# A minibinder on a YgjP-like metallopeptidase domain

The binder covers one face of a helix, a short stretch of strand and neighbouring loops on its target, a YgjP-like metallopeptidase domain-containing protein from Bacillota. All structures and binding effects described here are computed, not measured.

Target sequence: MFGNLDTVPELLKNYQYKTGEKHKFLGDYYRLLVSESPTTGVMINNNSMVLNVQDTQSIQHKEFVLDMWYREQAREVFVEAMATAIVKAAPYQVSFPDLKIYRLDNRWGSCSPKSQKVILNLELIKTPKECIEYIALHEMLHFRFPNHNLSFYGALSTLMSDWKEREDMLNRKYRLT

Starting binder, 75 residues: MTLLEKAKIARAKFVQSIYNEMLSMVKLAFNQGDIKGTIKATKKFFASMEYLMSDEFTDRFIKKEIKKLEEEENQ

Predicted structure:
């Protein structure tokens, strides 16, 4: 896809985890607010992402705390997106997948029909829910349509008429590389 | 010492620091008599250790650390 609409690809960003730095969550930008606290964690407060850490000088600790929070959010959000995708794909009698969340370098997800597994890329947690829903449905349809042919896109278009807009958003605004 | 050996030492130190941090959070909640907070901190401790010991974290940490060390050698 395109080189970017106005941002560096996500996997190439060199975050410093300083107060004021912009971080994405569910398609919105939040300004990081780094705070020293005996209890580590992350919370959203209006337009801020409050990152509580014991050592405000350690980039590695700040990165770890934020990464763990993203994983916590993804486990909830991706299950909801998969549930929606399963219901939408029900006319095609798709399997109920074993969902895995993993950071992938060059794709948003994958489907292994033989093992009944779907992988969703952790980086999806930074994109809007409609993009997450699109990828979830895309991977679910591979249980019936292994290739991106007319049957696959026909089913996709029937179940999610705006799928192309969601894909374009991922390729332009939220691209990985 | 090789860059790989240096990176493994750096990982071990990082894991120890997270362990100490998580333990301090559990102790704090426990000493305050905060039962719900103790449970929450303990769950976070187990989740953190599980991820830190995973191949996913280890491989990414080591790769990133080696790249950092290579850049330092070139300055």
């Amino acid at each position: 896809m395109f080189g970017n609409l106005d941002t560096v690809p996500e996997l190439l960003k060199n975050y410093q985890y300083k107060t004021g730095e912009k971080h994405k969550f569910l398609g919105d930008y939040y300004r990081l607010l780094v705070s020293e606290s005996p209890t580590t964690g992350v919370m959203i407060n209006n337009n801020s992402m409050v990152l509580n850490v014991q050592d405000t000088q350690s980039i590695q600790h700040k990165e770890f705390v934020l990464d763990m929070w993203y994983r916590e959010q993804a486990r909830e959000v991706f299950v909801e997106a998969m549930a929606t995708a399963i219901v939408k794909a029900a006319p095609y009698q798709v399997s109920f997948p074993d969902l895995k969340i993993y950071r992938l370098d060059n794709r948003w997800g994958s489907c292994s029909p033989k093992s009944q597994k779907v992988i969703l890329n952790l980086e999806l947690i930074k994109t809007p829910k409609e993009c997450i829903e699109y990828i979830a449905l895309h991977e679910m349809l591979h249980f019936r349509f292994p290739n991106h042919n007319l049957s696959f896109y026909g089913a996709l278009s029937t179940l999610m008429s705006d799928w192309k807009e969601r894909e374009d958003m991922l390729n332009r605004k939220y691209r990985l590389t | 010492m090789t860059l790989l050996e240096k990176a493994k030492i750096a990982r071990a130190k990082f894991v120890q620091s997270i362990y100490n941090e998580m333990l301090s959070m559990v102790k704090l909640a426990f000493n305050q008599g905060d039962i719900k907070g103790t449970i929450k901190a303990t769950k976070k401790f187990f989740a953190s250790m599980e991820y830190l010991m995973s191949d996913e974290f280890t491989d990414r940490f080591i790769k990133k650390e080696i790249k950092k060390l290579e850049e330092e050698e070139n300055q």

The target helix presents nonpolar F64 and M68 among polar Q60, H61, E63, D67 and R71. The binder's first helix reaches target loop residues P38 to T40 and Q54, its second lies over target F64, and its third extends to target Y102 and R103. Each mutant is compared with its parent, the best design so far.

## 1. Q32K

Relative to the parent, Q32K makes the predicted interaction stronger. Neither glutamine nor lysine at this first-helix position keeps a lasting contact with the target, so contacts do not explain the gain. The mutant becomes the parent.

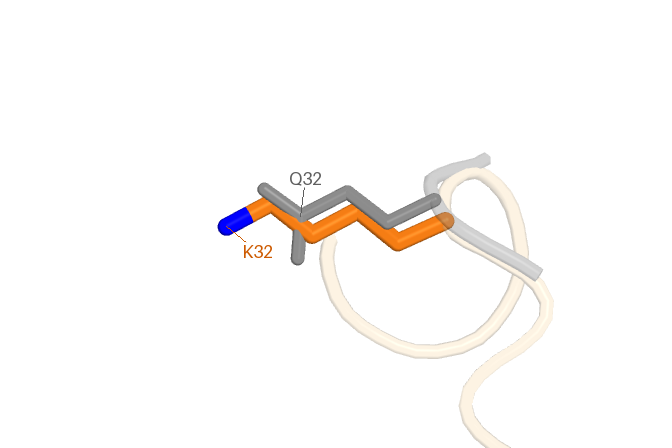
Q32K, with the old side chain gray and the new orange; target residues, blue elsewhere, are too distant to be drawn. Here and below, any dashes link polar atoms that lie close in one sampled model; a bond that most other predictions lack is treated as absent in the text.

## 2. I18V/S48V/E56K

With I18V/S48V/E56K, predicted binding suffers greatly. In the parent, I18 and S48 rest against target F64, while E56 forms a salt bridge with target R71. Lysine could repel that arginine, but the mutant cannot be placed reliably on the target, and no substitution can be blamed alone.

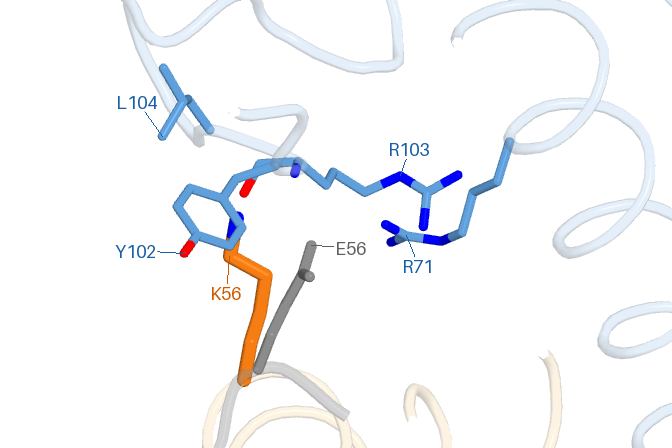
E56K laid onto the parent's pose, with target R71, Y102, R103 and L104.

## 3. M25F/E56D/F61N

Given M25F/E56D/F61N, computed binding drops sharply. The substitutions enlarge the side chain beside target T39 and T40, shorten the acid that reaches target R71, and remove a ring that grazes target Q60. Any could matter, but no dependable model of the complex emerges to distinguish them.

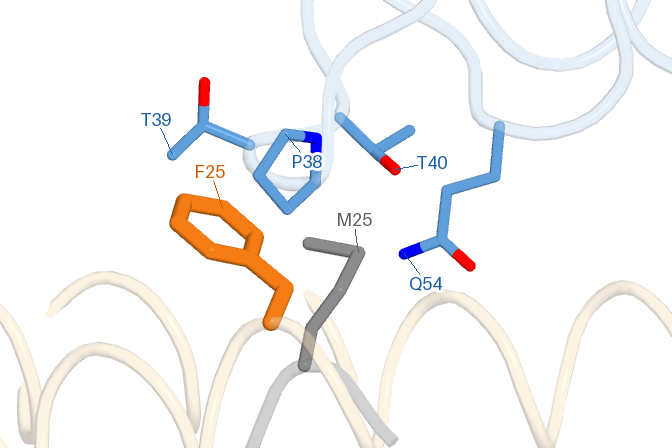
M25F with target P38, T39, T40 and Q54.

## 4. M25Q

For the M25Q mutant, the expected strength of binding shrinks. Glutamine keeps methionine's packing against target T39 and T40 and adds hydrogen bonds to the latter's backbone and side chain. These bonds may not repay the cost of stripping water from the amide.

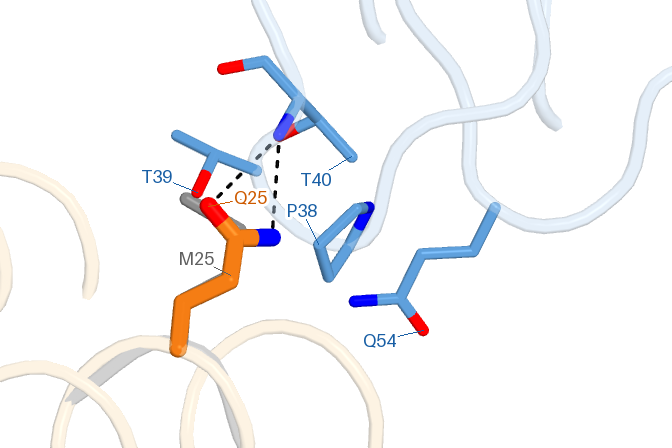
M25Q beside target P38, T39, T40 and Q54.

## 5. K44Y

K44Y is predicted to outperform the parent. This second-helix position trades a hydrogen bond to the backbone of target T40 for packing against target M68, whose flexible, nonpolar side chain plausibly suits an aromatic ring. Binder E21 and M22 also gain contacts with target T40. The substitution is carried forward.

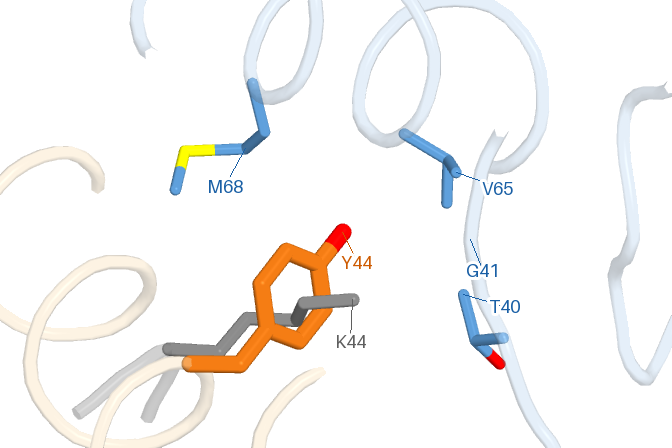
K44Y with target T40, G41, V65 and M68.

## 6. K32Q/Y44K/L52A

K32Q/Y44K/L52A makes the modelled interaction much weaker. The binder adopts a different pose, in which K44 has no persistent partner and A52 makes a backbone hydrogen bond to target R71 in place of leucine's contact with target F64. Because both earlier gains are also reversed, the alanine's own effect is unknown.

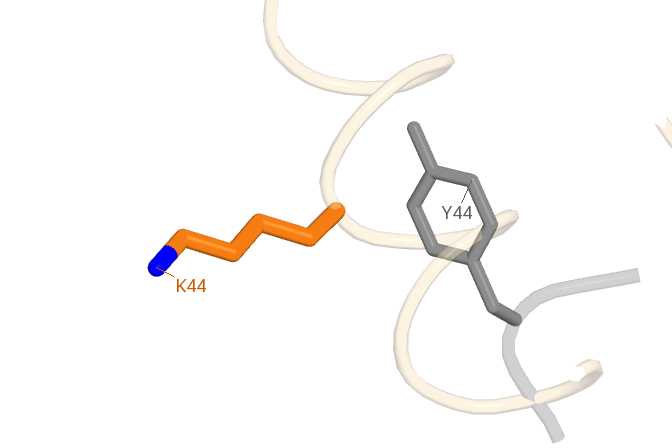
Y44K, with the parent laid onto the new pose and no target residue near enough to draw.

## 7. E56Y

With E56Y, predicted binding suffers. Tyrosine on the third helix still lies against target Y102 and bonds to the backbone of target R103, but the salt bridge to target R71 disappears. Binder Y51 also loses its hydrogen bond to that arginine, suggesting that the glutamate holds it in position.

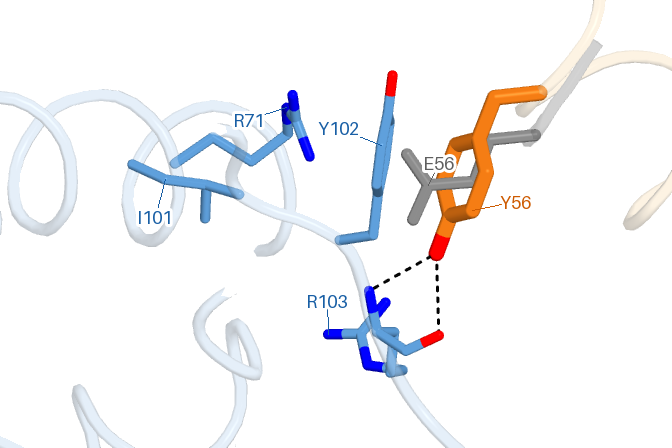
E56Y with target R71, I101, Y102 and R103.

## 8. M25E/K43T/R60Y

Given M25E/K43T/R60Y, computed binding rises. Binder R60 sits near another positive charge, target R103, whereas Y60 packs against and hydrogen-bonds to target E63. Binder E25 adds hydrogen bonds to target T40, and position 43 has no stable contact before or after.

Relief of charge repulsion is a plausible contributor, especially as similar bonds to target T40 bring no net benefit in M25Q. Still, none of the substitutions is tested alone. All three pass into the new parent.

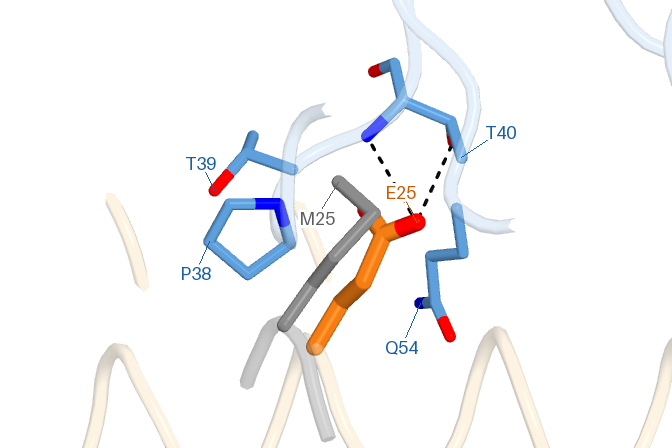
M25E with target P38, T39, T40 and Q54.

## 9. E56Y

For E56Y on this parent, the expected strength of binding shrinks. Target R71 again loses both its salt bridge and its hydrogen bond from binder Y51. New contacts, from binder F57 to target F64 and binder E65 to target Q60, apparently fail to compensate.

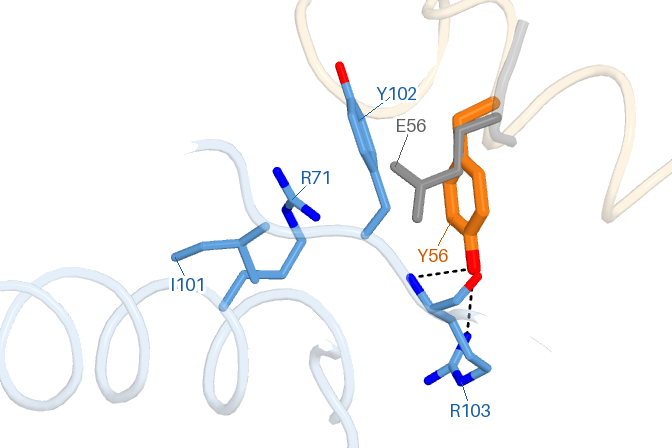
E56Y among target R71, I101, Y102 and R103.

## 10. L52N

L52N is predicted to underperform the parent. Asparagine on the second helix still touches target F64, but a polar amide is probably a poorer partner for the phenyl ring than leucine's hydrocarbon. A contact can persist while its chemistry deteriorates.

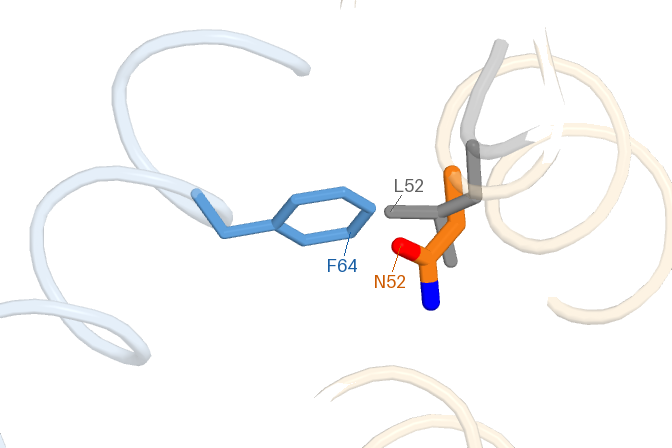
L52N beside target F64.

## 11. K64R

Relative to the parent, K64R makes the modelled interaction neither clearly stronger nor weaker. Both side chains form a salt bridge from the third helix to target E63, so charge seems to matter more than shape. The parent keeps its lysine.

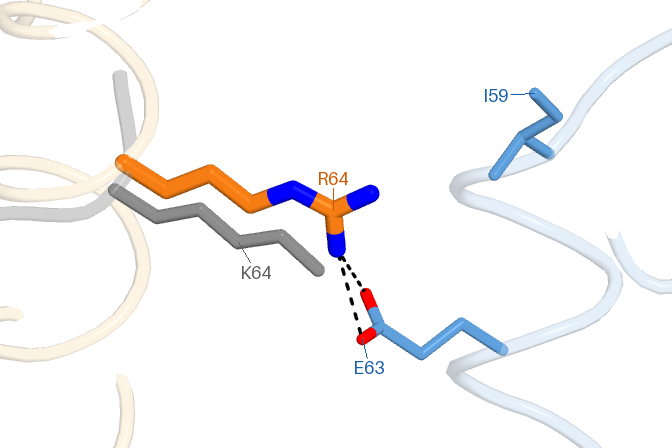
K64R with target I59 and E63.

## 12. A47D/E56Y/K64R

With A47D/E56Y/K64R, predicted binding suffers greatly. Binder R64 preserves the pairing with target E63, but the salt bridge to target R71 goes, as do the hydrogen bonds from binder Y51 to target D67 and R71. Binder D47 only brushes target M68 and R75. The loss exceeds that of E56Y alone, and K64R alone is about neutral, which implicates the aspartate or the combination.

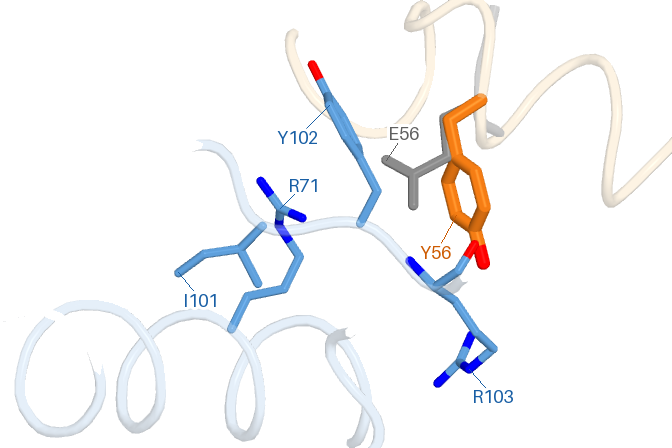
E56Y in the triple mutant, with target R71, I101, Y102 and R103.

## 13. E56Y/Y60R/K64R

Given E56Y/Y60R/K64R, computed binding drops steeply. Both new arginines pair with target E63, but position 56 lets go of target R71 and Y102, and the binder shifts. Its F14 leaves target F64, and its S17 and I18 leave target H61. An added salt bridge appears to be a poor exchange for these dispersed losses.

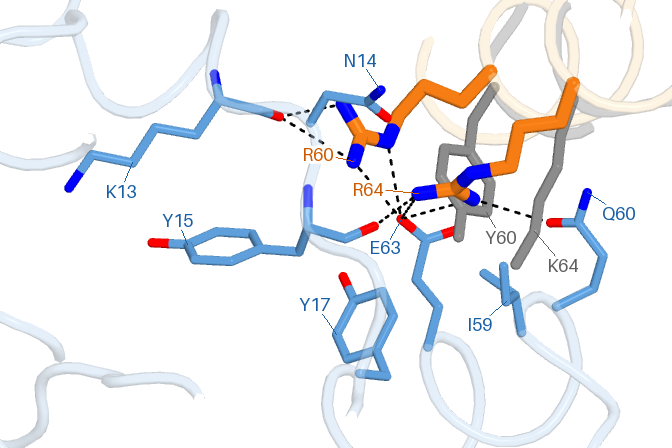
K64R and Y60R, with the parent laid onto the new pose, near target residues including K13, I59, Q60 and E63.

## 14. S17R/E21Y/L52E

For S17R/E21Y/L52E, the expected strength of binding shrinks greatly. Binder S17 and E21 both hydrogen-bond to target H61, whereas their replacements bond to target Q60 and D55, respectively. Meanwhile, binder E52 sets a charge against target F64. That probably costs something, given L52N, but the three effects cannot be separated.

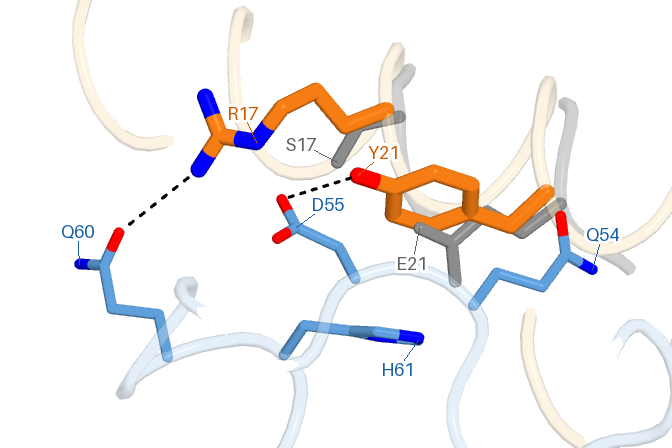
E21Y and S17R with target Q54, D55, Q60 and H61.

## 15. F61Y

F61Y is predicted to roughly match the parent. The third-helix ring stays against target Q60, and the new hydroxyl adds a hydrogen bond to it, perhaps merely replacing one to water. Phenylalanine is retained.

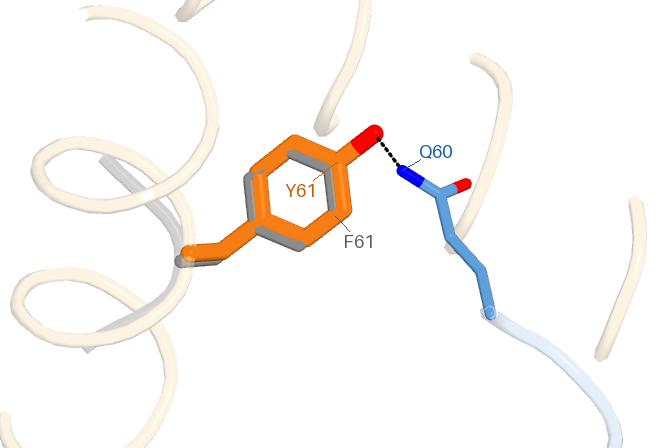
F61Y beside target Q60.

## What the target wants from a binder

The best design is mutant 8, which carries M25E/Q32K/K43T/K44Y/R60Y relative to the start. Its predicted binding is far better than the starting binder's, and its interface is modelled with confidence.

Final sequence: MTLLEKAKIARAKFVQSIYNEMLSEVKLAFNKGDIKGTIKATTYFFASMEYLMSDEFTDYFIKKEIKKLEEEENQ

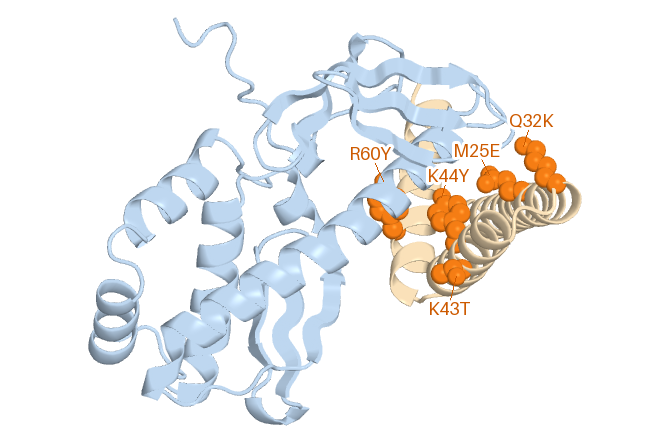
The final complex, with the target pale blue, the binder pale orange and side chains that differ from the start as orange spheres.

The predictions favor nonpolar and aromatic cover for the target helix: binder F14, I18, Y51 and L52 around target F64, and binder Y44 against target M68. Beside this patch they favor glutamate at binder position 56, which shares target R71 with binder Y51. In the best model, binder S17 and E21 hydrogen-bond to target H61 and binder E25 to target T40, although their separate contributions are untested. Target E63 takes a tyrosine at binder position 60 and either lysine or arginine at 64, while binder position 61 accepts phenylalanine or tyrosine.

The predictions argue against removing the acid that faces target R71, making binder position 52 polar, or assuming that an extra hydrogen bond is a gain in itself.